# Editing a nanobody against nitrogen regulatory protein P-II

The target is nitrogen regulatory protein P-II from Leptonema illini.

Target sequence: MKKIEAYIRPFKLEELKKELLALGVSELRFFPVQEWSEVHVQEFYRGTVFEVDFVTRTVLMLLVEDEAVERVIRVIQNLCSTGSRQESGEGDGRVLVIPVEREVRL

Starting nanobody, numbered sequentially along its chain: QVKLEESGGGLVQAGGSLRLSCAASGSISRITAIGWFRQAPGKEREFVADILWSNDRTYYADSVKGRFTIYRDNYKNTVYLQMNSLKPEDTAVYYCNALRRGRVGGYWGQGTQVTVSS

The predicted pose of the binder on its target:
Amino acid sequence: MKKIEAYIRPFKLEELKKELLALGVSELRFFPVQEWSEVHVQEFYRGTVFEVDFVTRTVLMLLVEDEAVERVIRVIQNLCSTGSRQESGEGDGRVLVIPVEREVRL
Amino acid sequence: QVKLEESGGGLVQAGGSLRLSCAASGSISRITAIGWFRQAPGKEREFVADILWSNDRTYYADSVKGRFTIYRDNYKNTVYLQMNSLKPEDTAVYYCNALRRGRVGGYWGQGTQVTVSS
């Protein structure tokens, strides 16, 4: 069993939820985060470059069986990765795959 | 219970084509996706392609994108993998896997051998 932790652009959440439900994922957890970095991110706005020190992401968390891991990652990549767009200086986020040694339900 | 039966494997020359079939039977009402995985000798099993039951959306591994096509036919219980422009590195045992709703693991077929010669 694995825990998937996806850091995505907030506006992608609703589309991703729909596709994950279609894949058969029965429950999700999500919350907003701010990602701060010492390396400032430069933004371009109307011909002016300015710096910001944080990026807003949505964190999405789910538990999946091992055979579902690559399927979930593929869905997330398809919906959340722009790949060829780097004009914002922002990444599209990231996905962590974390082994779950044990789950105990209350 | 779900039973998956793969067929259509074989020996083919590089650049050739092959079509794999995965027939699902049994308690299939809870299936949400059927996909293909492959395992080459000495390697881990890797994802190849997927098709989602509710919306027919398809997903591919980067290594096969543009060469392989996954689709369902009129049976709705059979999934095909059309493999074109085959390369020797596509040589593997191909398994279909049916994913069910929830976090319950999927069901595996027995596998079918695909061998691509130079």

All structures and binding effects described here are computed, and none has been measured.

## Variant 1

Q: After D50→S/L99→N, does predicted binding go down?

A: Yes, sharply. In the starting design, our first incumbent, D50 in CDR2 forms a salt bridge with target R71, while L99 in CDR3 rests against target L23 and R71. The variant has no reliable pose. Removing a charge pair and a hydrophobic contact together may cost too much, though either edit could be responsible.

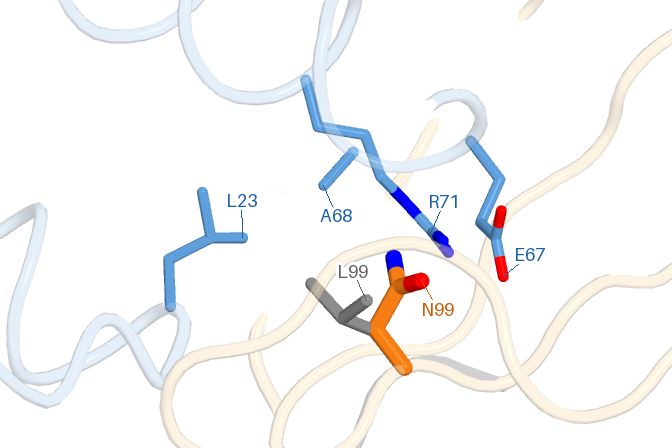
L99→N laid onto the earlier pose near target L23, E67, A68 and R71, with the old side chain gray, the new one orange and target residues blue. In every panel, a dashed line is a polar contact in that particular model; the text counts only contacts that most of the models share.

## Variant 2

Q: Would Y59→F/R103→K outcompete the incumbent?

A: No, it is predicted to lose. Y59 in CDR2 hydrogen-bonds to target E19 and lies against target R74, V75 and N78. R103 in CDR3 pairs with the target's E103. Phenylalanine lacks the hydroxyl, and lysine offers fewer hydrogen-bonding options than arginine. Either could matter, but the pose is too uncertain to tell.

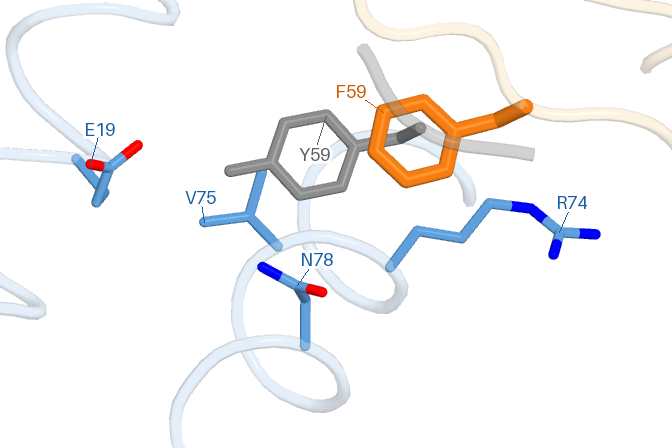
Y59→F beside target E19, R74, V75 and N78.

## Variant 3

Q: What does N55→V do to affinity?

A: It lowers the predicted affinity. N55 in CDR2 hydrogen-bonds to target E19, whereas valine can only lean on target A22. Binder R57 and Y59 also lose contacts with E19, suggesting that a polar residue here helps organize the loop around that glutamate.

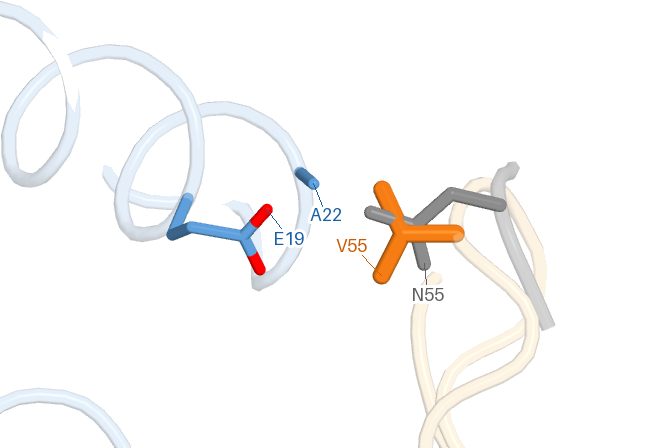
N55→V near target E19 and A22.

## Variant 4

Q: Does N97→E bind more tightly or more loosely than the incumbent?

A: Far more loosely, by prediction. N97 in CDR3 hydrogen-bonds to target R71 through both backbone and side chain. Glutamate might seem a natural partner for arginine, yet no dependable pose emerges. Target E67 is nearby, as is the binder's own D50, so another negative charge may be unwelcome.

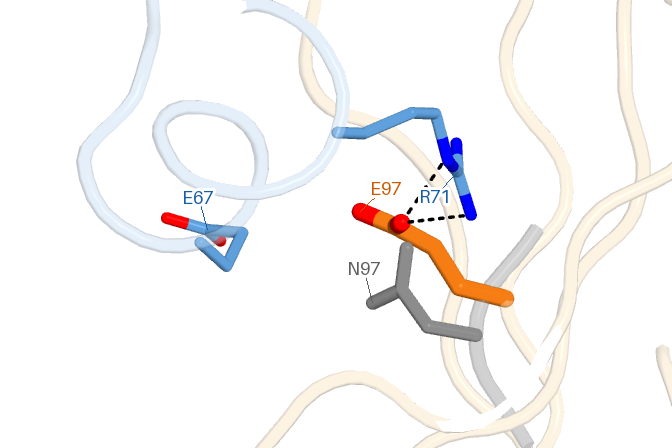
N97→E near target E67 and R71.

## Variant 5

Q: With Y59→E, does computed binding drop?

A: Yes, it drops. The binder's tyrosine spans target E19, R74, V75 and N78, but glutamate only grazes N78. Binder F47 and L52 lose some packing too, although R101 gains a contact with target G24. The likely trouble is trading a broad ring for an acid that repels E19.

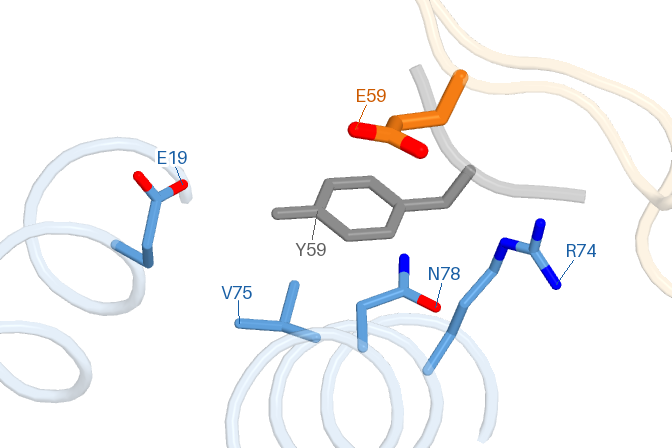
Y59→E among target E19, R74, V75 and N78.

## Variant 6

Q: Would D50→N/N97→D beat the incumbent for the target?

A: No, it is expected to lose by a wide margin. Both binder positions contact target R71, and the edits move the negative charge from CDR2 to CDR3. No trustworthy pose results. This fits the idea that position 97 is a poor place for an acid, but the pair does not isolate that effect.

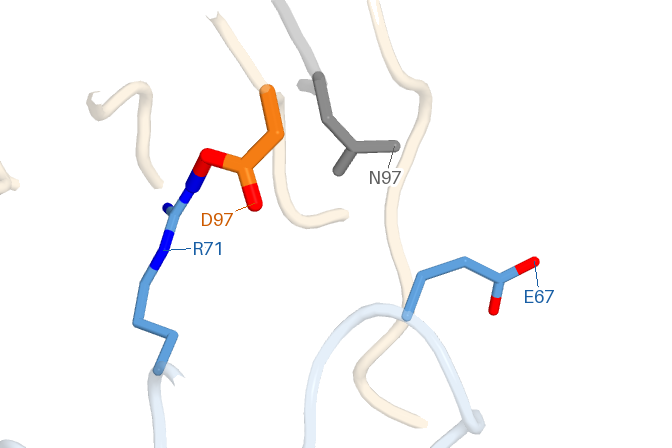
N97→D near target E67 and R71.

## Variant 7

Q: How does N55→Y affect affinity?

A: Predicted affinity falls. Tyrosine can donate a hydrogen bond, yet here it merely brushes target E19, which asparagine bonds to. Binder T32, F47 and L52 each lose a packing contact. The ring is probably too long to put its polar group in the right place.

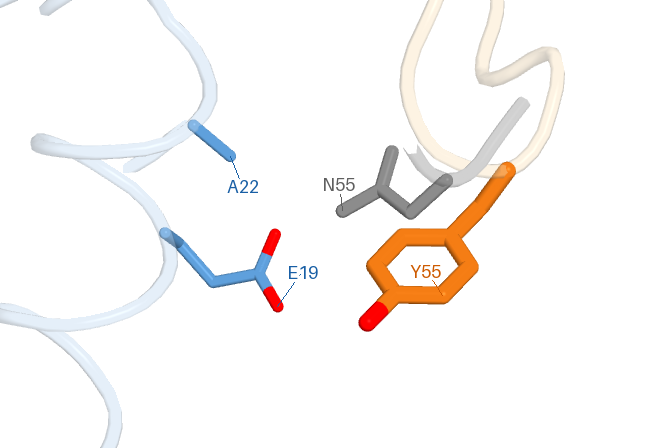
N55→Y near target E19 and A22.

## Variant 8

Q: Is V104→L a tighter or a looser binder than the incumbent?

A: Tighter, in the prediction. Valine at this CDR3 position hardly reaches target E65, whereas leucine nestles against target L23, G24, V25 and A68. The backbones of binder G102 and R103 gain hydrogen bonds to those of target S26 and E65, respectively.

Binder T32 loses its packing against target L23, and binder D62 its salt bridge to target R74. Leucine's extra reach into a hydrophobic hollow seems to seat the loop well enough to outweigh both. V104→L is carried forward.

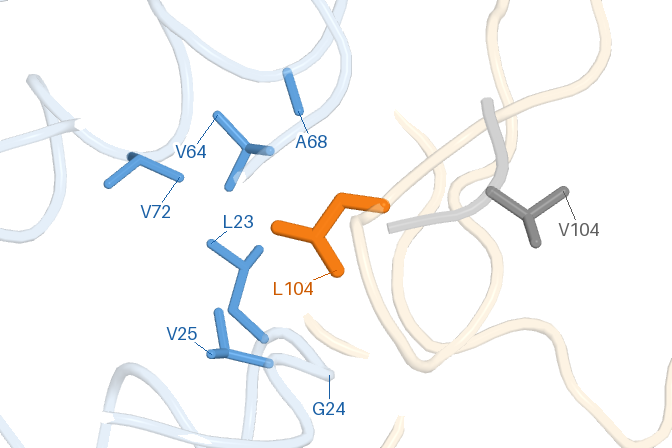
V104→L, with the old binder laid onto the new pose, among target L23, G24, V25, V64, A68 and V72.

## Variant 9

Q: After R57→V/N97→L, does modelled binding weaken?

A: No, it stays about level. R57 in CDR2 gives up its salt bridge to target E19, and leucine at 97 only skims target E67 and R71, without asparagine's hydrogen bonds. Binder N55 and Y59 also lose contacts, while T32 regains its packing on target L23. The contacts do not explain why so much loss costs so little. The incumbent stays.

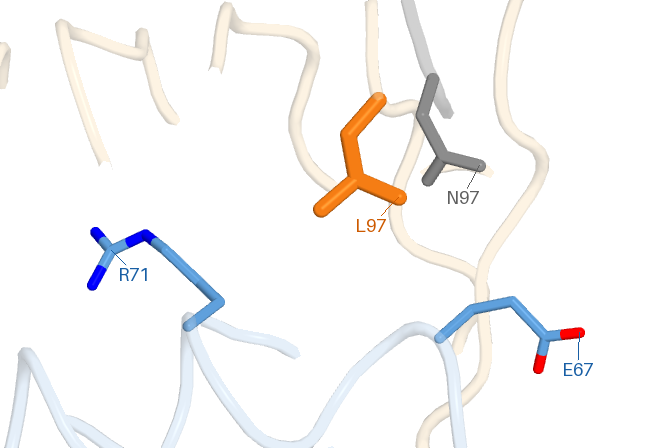
N97→L near target E67 and R71.

## Variant 10

Q: Could D50→P/R101→S outcompete the incumbent?

A: No, it is predicted to fall far behind. In the incumbent, D50 pairs with target R71 and R101 in CDR3 rests on target G24. The variant cannot be placed with confidence. Proline may distort the binder strand that carries position 50, though the shorter side chain at 101 could also contribute.

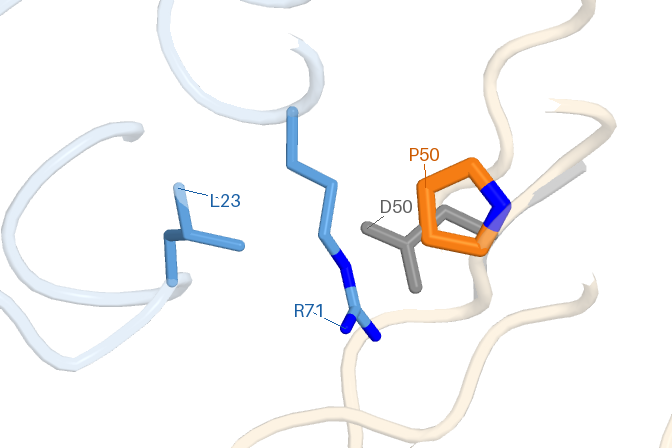
D50→P laid onto the earlier pose near target L23 and R71.

## Variant 11

Q: What effect does I34→T/L52→I have on affinity?

A: It raises the computed affinity. Position 34 in CDR1 only grazes target R71, before and after. Isoleucine at 52 covers the same target residues as leucine: E19, A22 and L23. The only contact change is that binder Y59 stops packing against target E19, so the contacts do not account for the gain. Both edits enter the incumbent, and neither can be credited alone.

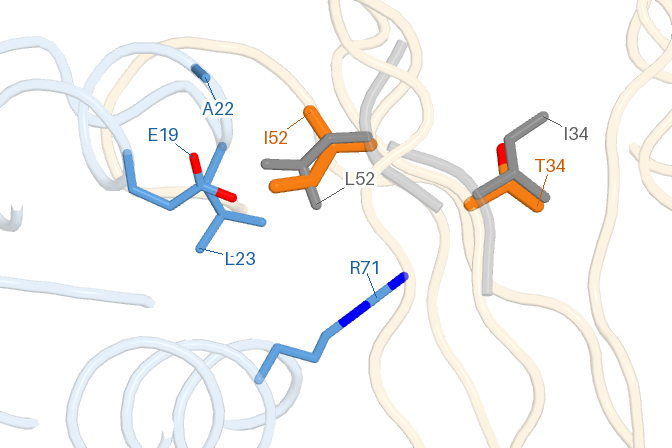
L52→I and I34→T near target E19, A22, L23 and R71.

## Variant 12

Q: Does I52→W/L104→P hold the target more tightly or more loosely?

A: Much more loosely, according to the prediction. Tryptophan keeps isoleucine's contacts and adds target V75, but binder N55 and R57 lose contacts with target E19. Proline at 104 leaves the hollow that leucine fills and touches target E65 instead. Both crowding in CDR2 and the loss of the CDR3 anchor are plausible causes.

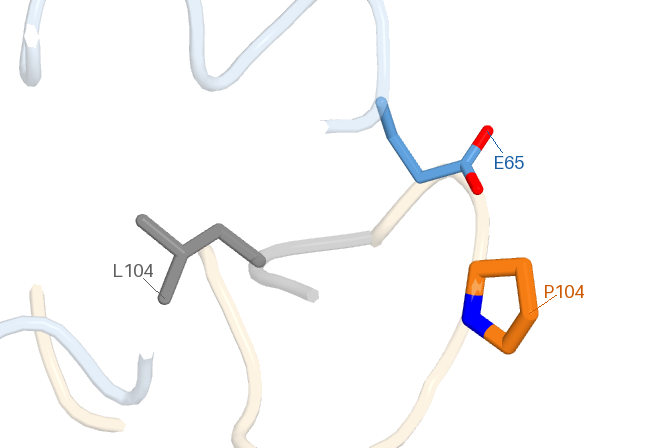
L104→P, with the old binder laid onto the new pose, beside target E65.

## Variant 13

Q: Does N97→D reduce predicted binding?

A: Yes, it does. Aspartate forms a salt bridge with target R71, but asparagine's hydrogen bonds and packing there disappear, and binder R57 stops packing against target E19. Since the variant carrying leucine at 97 holds level, the charge itself looks like the problem, perhaps because target E67 is close. A new salt bridge need not be a net gain.

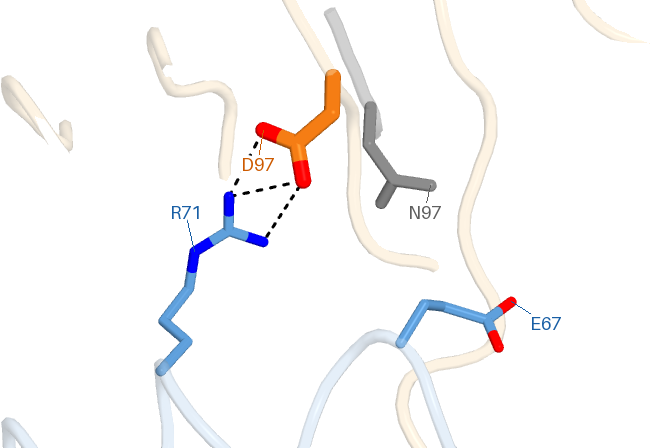
N97→D beside target E67 and R71.

## Variant 14

Q: Would T34→I/I52→Y win against the incumbent?

A: No, it is expected to lose heavily. Restoring isoleucine at 34 leaves the faint contact with target R71 unchanged. Tyrosine at 52 keeps target L23 but loses E19 and A22, and binder N55, Y59 and L99 each shed a contact. A ring may be too bulky against this helix, although neither aromatic at 52 is tested alone.

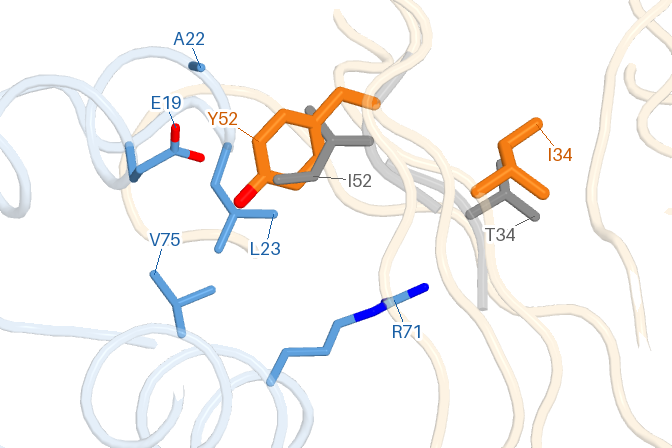
I52→Y and T34→I near target E19, A22, L23, R71 and V75.

## Variant 15

Q: What does T32→F do to affinity?

A: It lowers the predicted affinity greatly. T32 in CDR1 hydrogen-bonds to the backbone of target L23 and sits against target G24, where a helix ends. With phenylalanine there is no credible pose. So close an approach to the backbone probably calls for a small polar side chain.

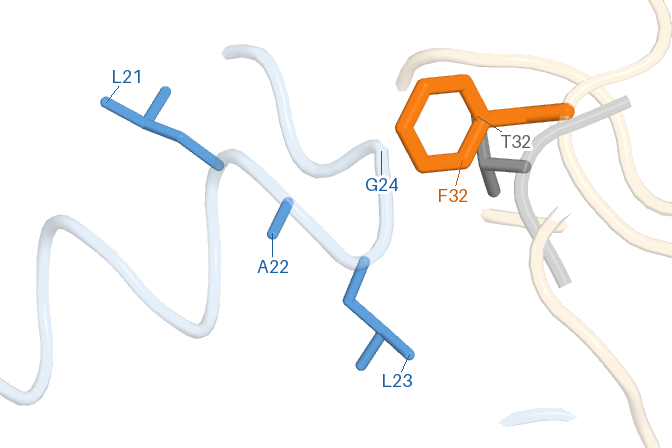
T32→F near target L21, A22, L23 and G24.

## Variant 16

Q: Compared with the incumbent, is D50→N/G105→K tighter or looser?

A: It is modelled as tighter. Asparagine at 50 keeps the packing against target R71 and replaces the salt bridge with a hydrogen bond, so that charge pair is dispensable here. Lysine at 105 in CDR3, like glycine, makes only slight contact with target E65 and E67.

Both edits make the binder more positive, which may suit this acidic neighborhood, and both are carried forward. D50→N also appears in variant 6, a reminder that a paired result does not judge each edit.

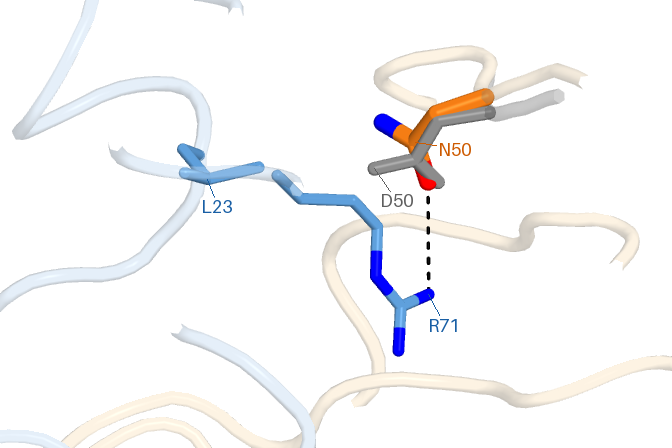
D50→N beside target L23 and R71.

## Variant 17

Q: After I52→V/L99→I, does binding go down in the prediction?

A: Yes, it goes down. Valine at 52 no longer reaches target E19, and isoleucine at 99 keeps target L23 and R71 but loses A68. Binder R101 gains a hydrogen bond to the backbone of target L21, while binder F47, N55 and R57 lose contacts. Both replacements seem to lack the reach of the residues they replace.

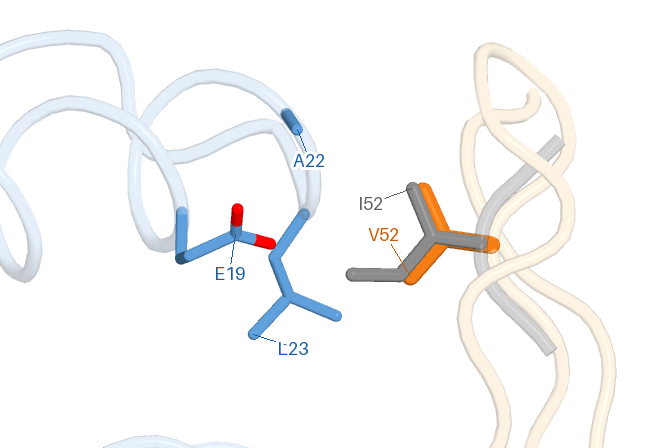
I52→V near target E19, A22 and L23.

## Variant 18

Q: Would I28→T outcompete the incumbent?

A: Probably not, as the two are predicted to be evenly matched. Neither residue at this CDR1 position makes lasting contact with the target, which likely explains the tie. The incumbent keeps I28.

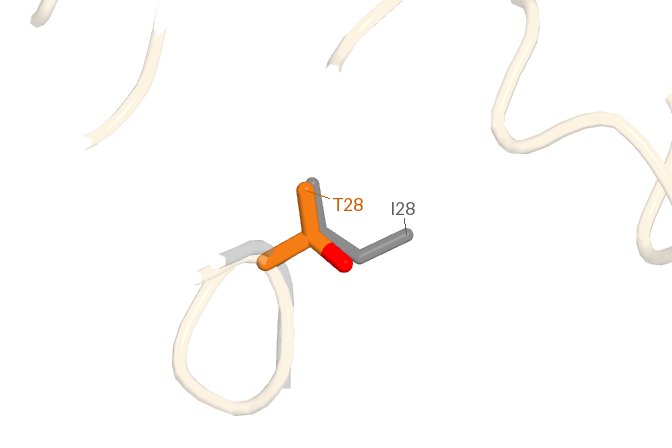
I28→T, with no target residue close enough to be drawn.

## Variant 19

Q: How does L99→I/L104→I change affinity?

A: Computed affinity falls steeply. Isoleucine at 99 again misses target A68. At 104 it abandons target L23, G24, V25, V64 and A68 and only brushes E65, much as the original valine does. Binder G102 loses its backbone bond to target S26, and F47 and R101 lose packing. Branching next to the backbone may keep residue 104 out of the hollow, though L99→I could share the blame.

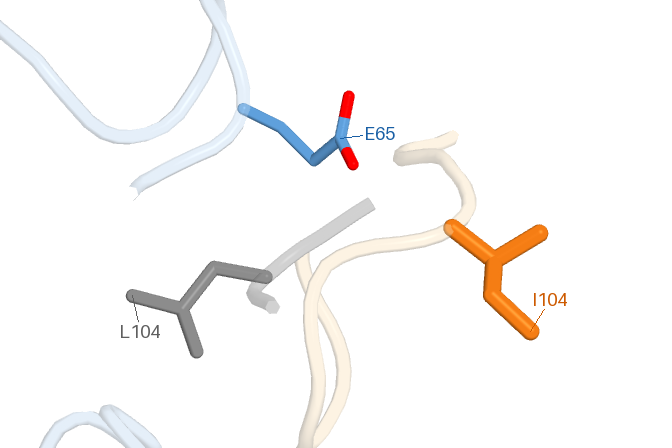
L104→I, with the old binder laid onto the new pose, beside target E65.

## The resulting design

The best design is variant 16, which carries I34→T/D50→N/L52→I/V104→L/G105→K. It has a confidently modelled interface and is predicted to bind far better than the start.

Its sequence: QVKLEESGGGLVQAGGSLRLSCAASGSISRITATGWFRQAPGKEREFVANIIWSNDRTYYADSVKGRFTIYRDNYKNTVYLQMNSLKPEDTAVYYCNALRRGRLKGYWGQGTQVTVSS

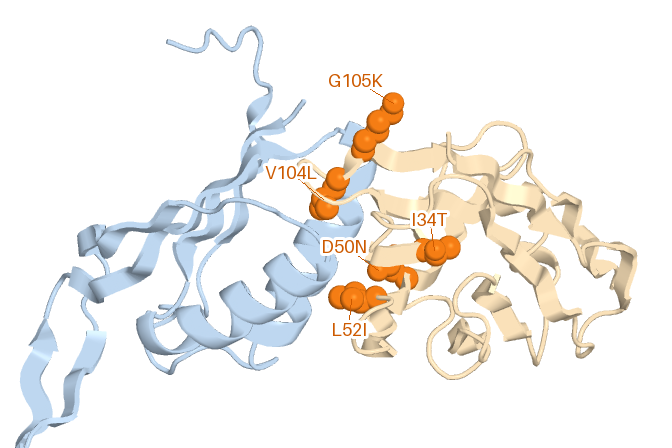
The whole final complex, with the target pale blue, the binder pale orange and the side chains that differ from the start as orange spheres.

## What this target wants

The predictions favor a leucine at binder position 104, filling the hollow formed by target L23, G24, V25, V64 and A68. This is the only gain traced to a single edit, and it comes with backbone hydrogen bonds from CDR3 to target S26 and E65. Variants with valine, isoleucine or proline there miss the hollow.

Along the target helix bearing E19, A22 and L23, they favor a medium-sized aliphatic residue at binder 52, with isoleucine in the best design, and a small hydrogen-bonding threonine at 32. Binder N55 and Y59 supply polar partners for target E19, and the tyrosine ring also covers the neighboring helix.

Around target R71, the favored arrangement combines neutral amides at binder 50 and 97 with packing from F37, F47 and L99. Binder T34 and K105 belong to improved variants, but their individual contributions are unknown.

The predictions argue against acids at binder 59 or 97, valine or tyrosine at 55, and phenylalanine at 32. On the weaker evidence of paired edits, they also disfavor aromatic rings at 52, proline at 50 and isoleucine at 99. Overall, they favor side chains that fit the surface closely over extra bulk or added acids facing the target's arginines.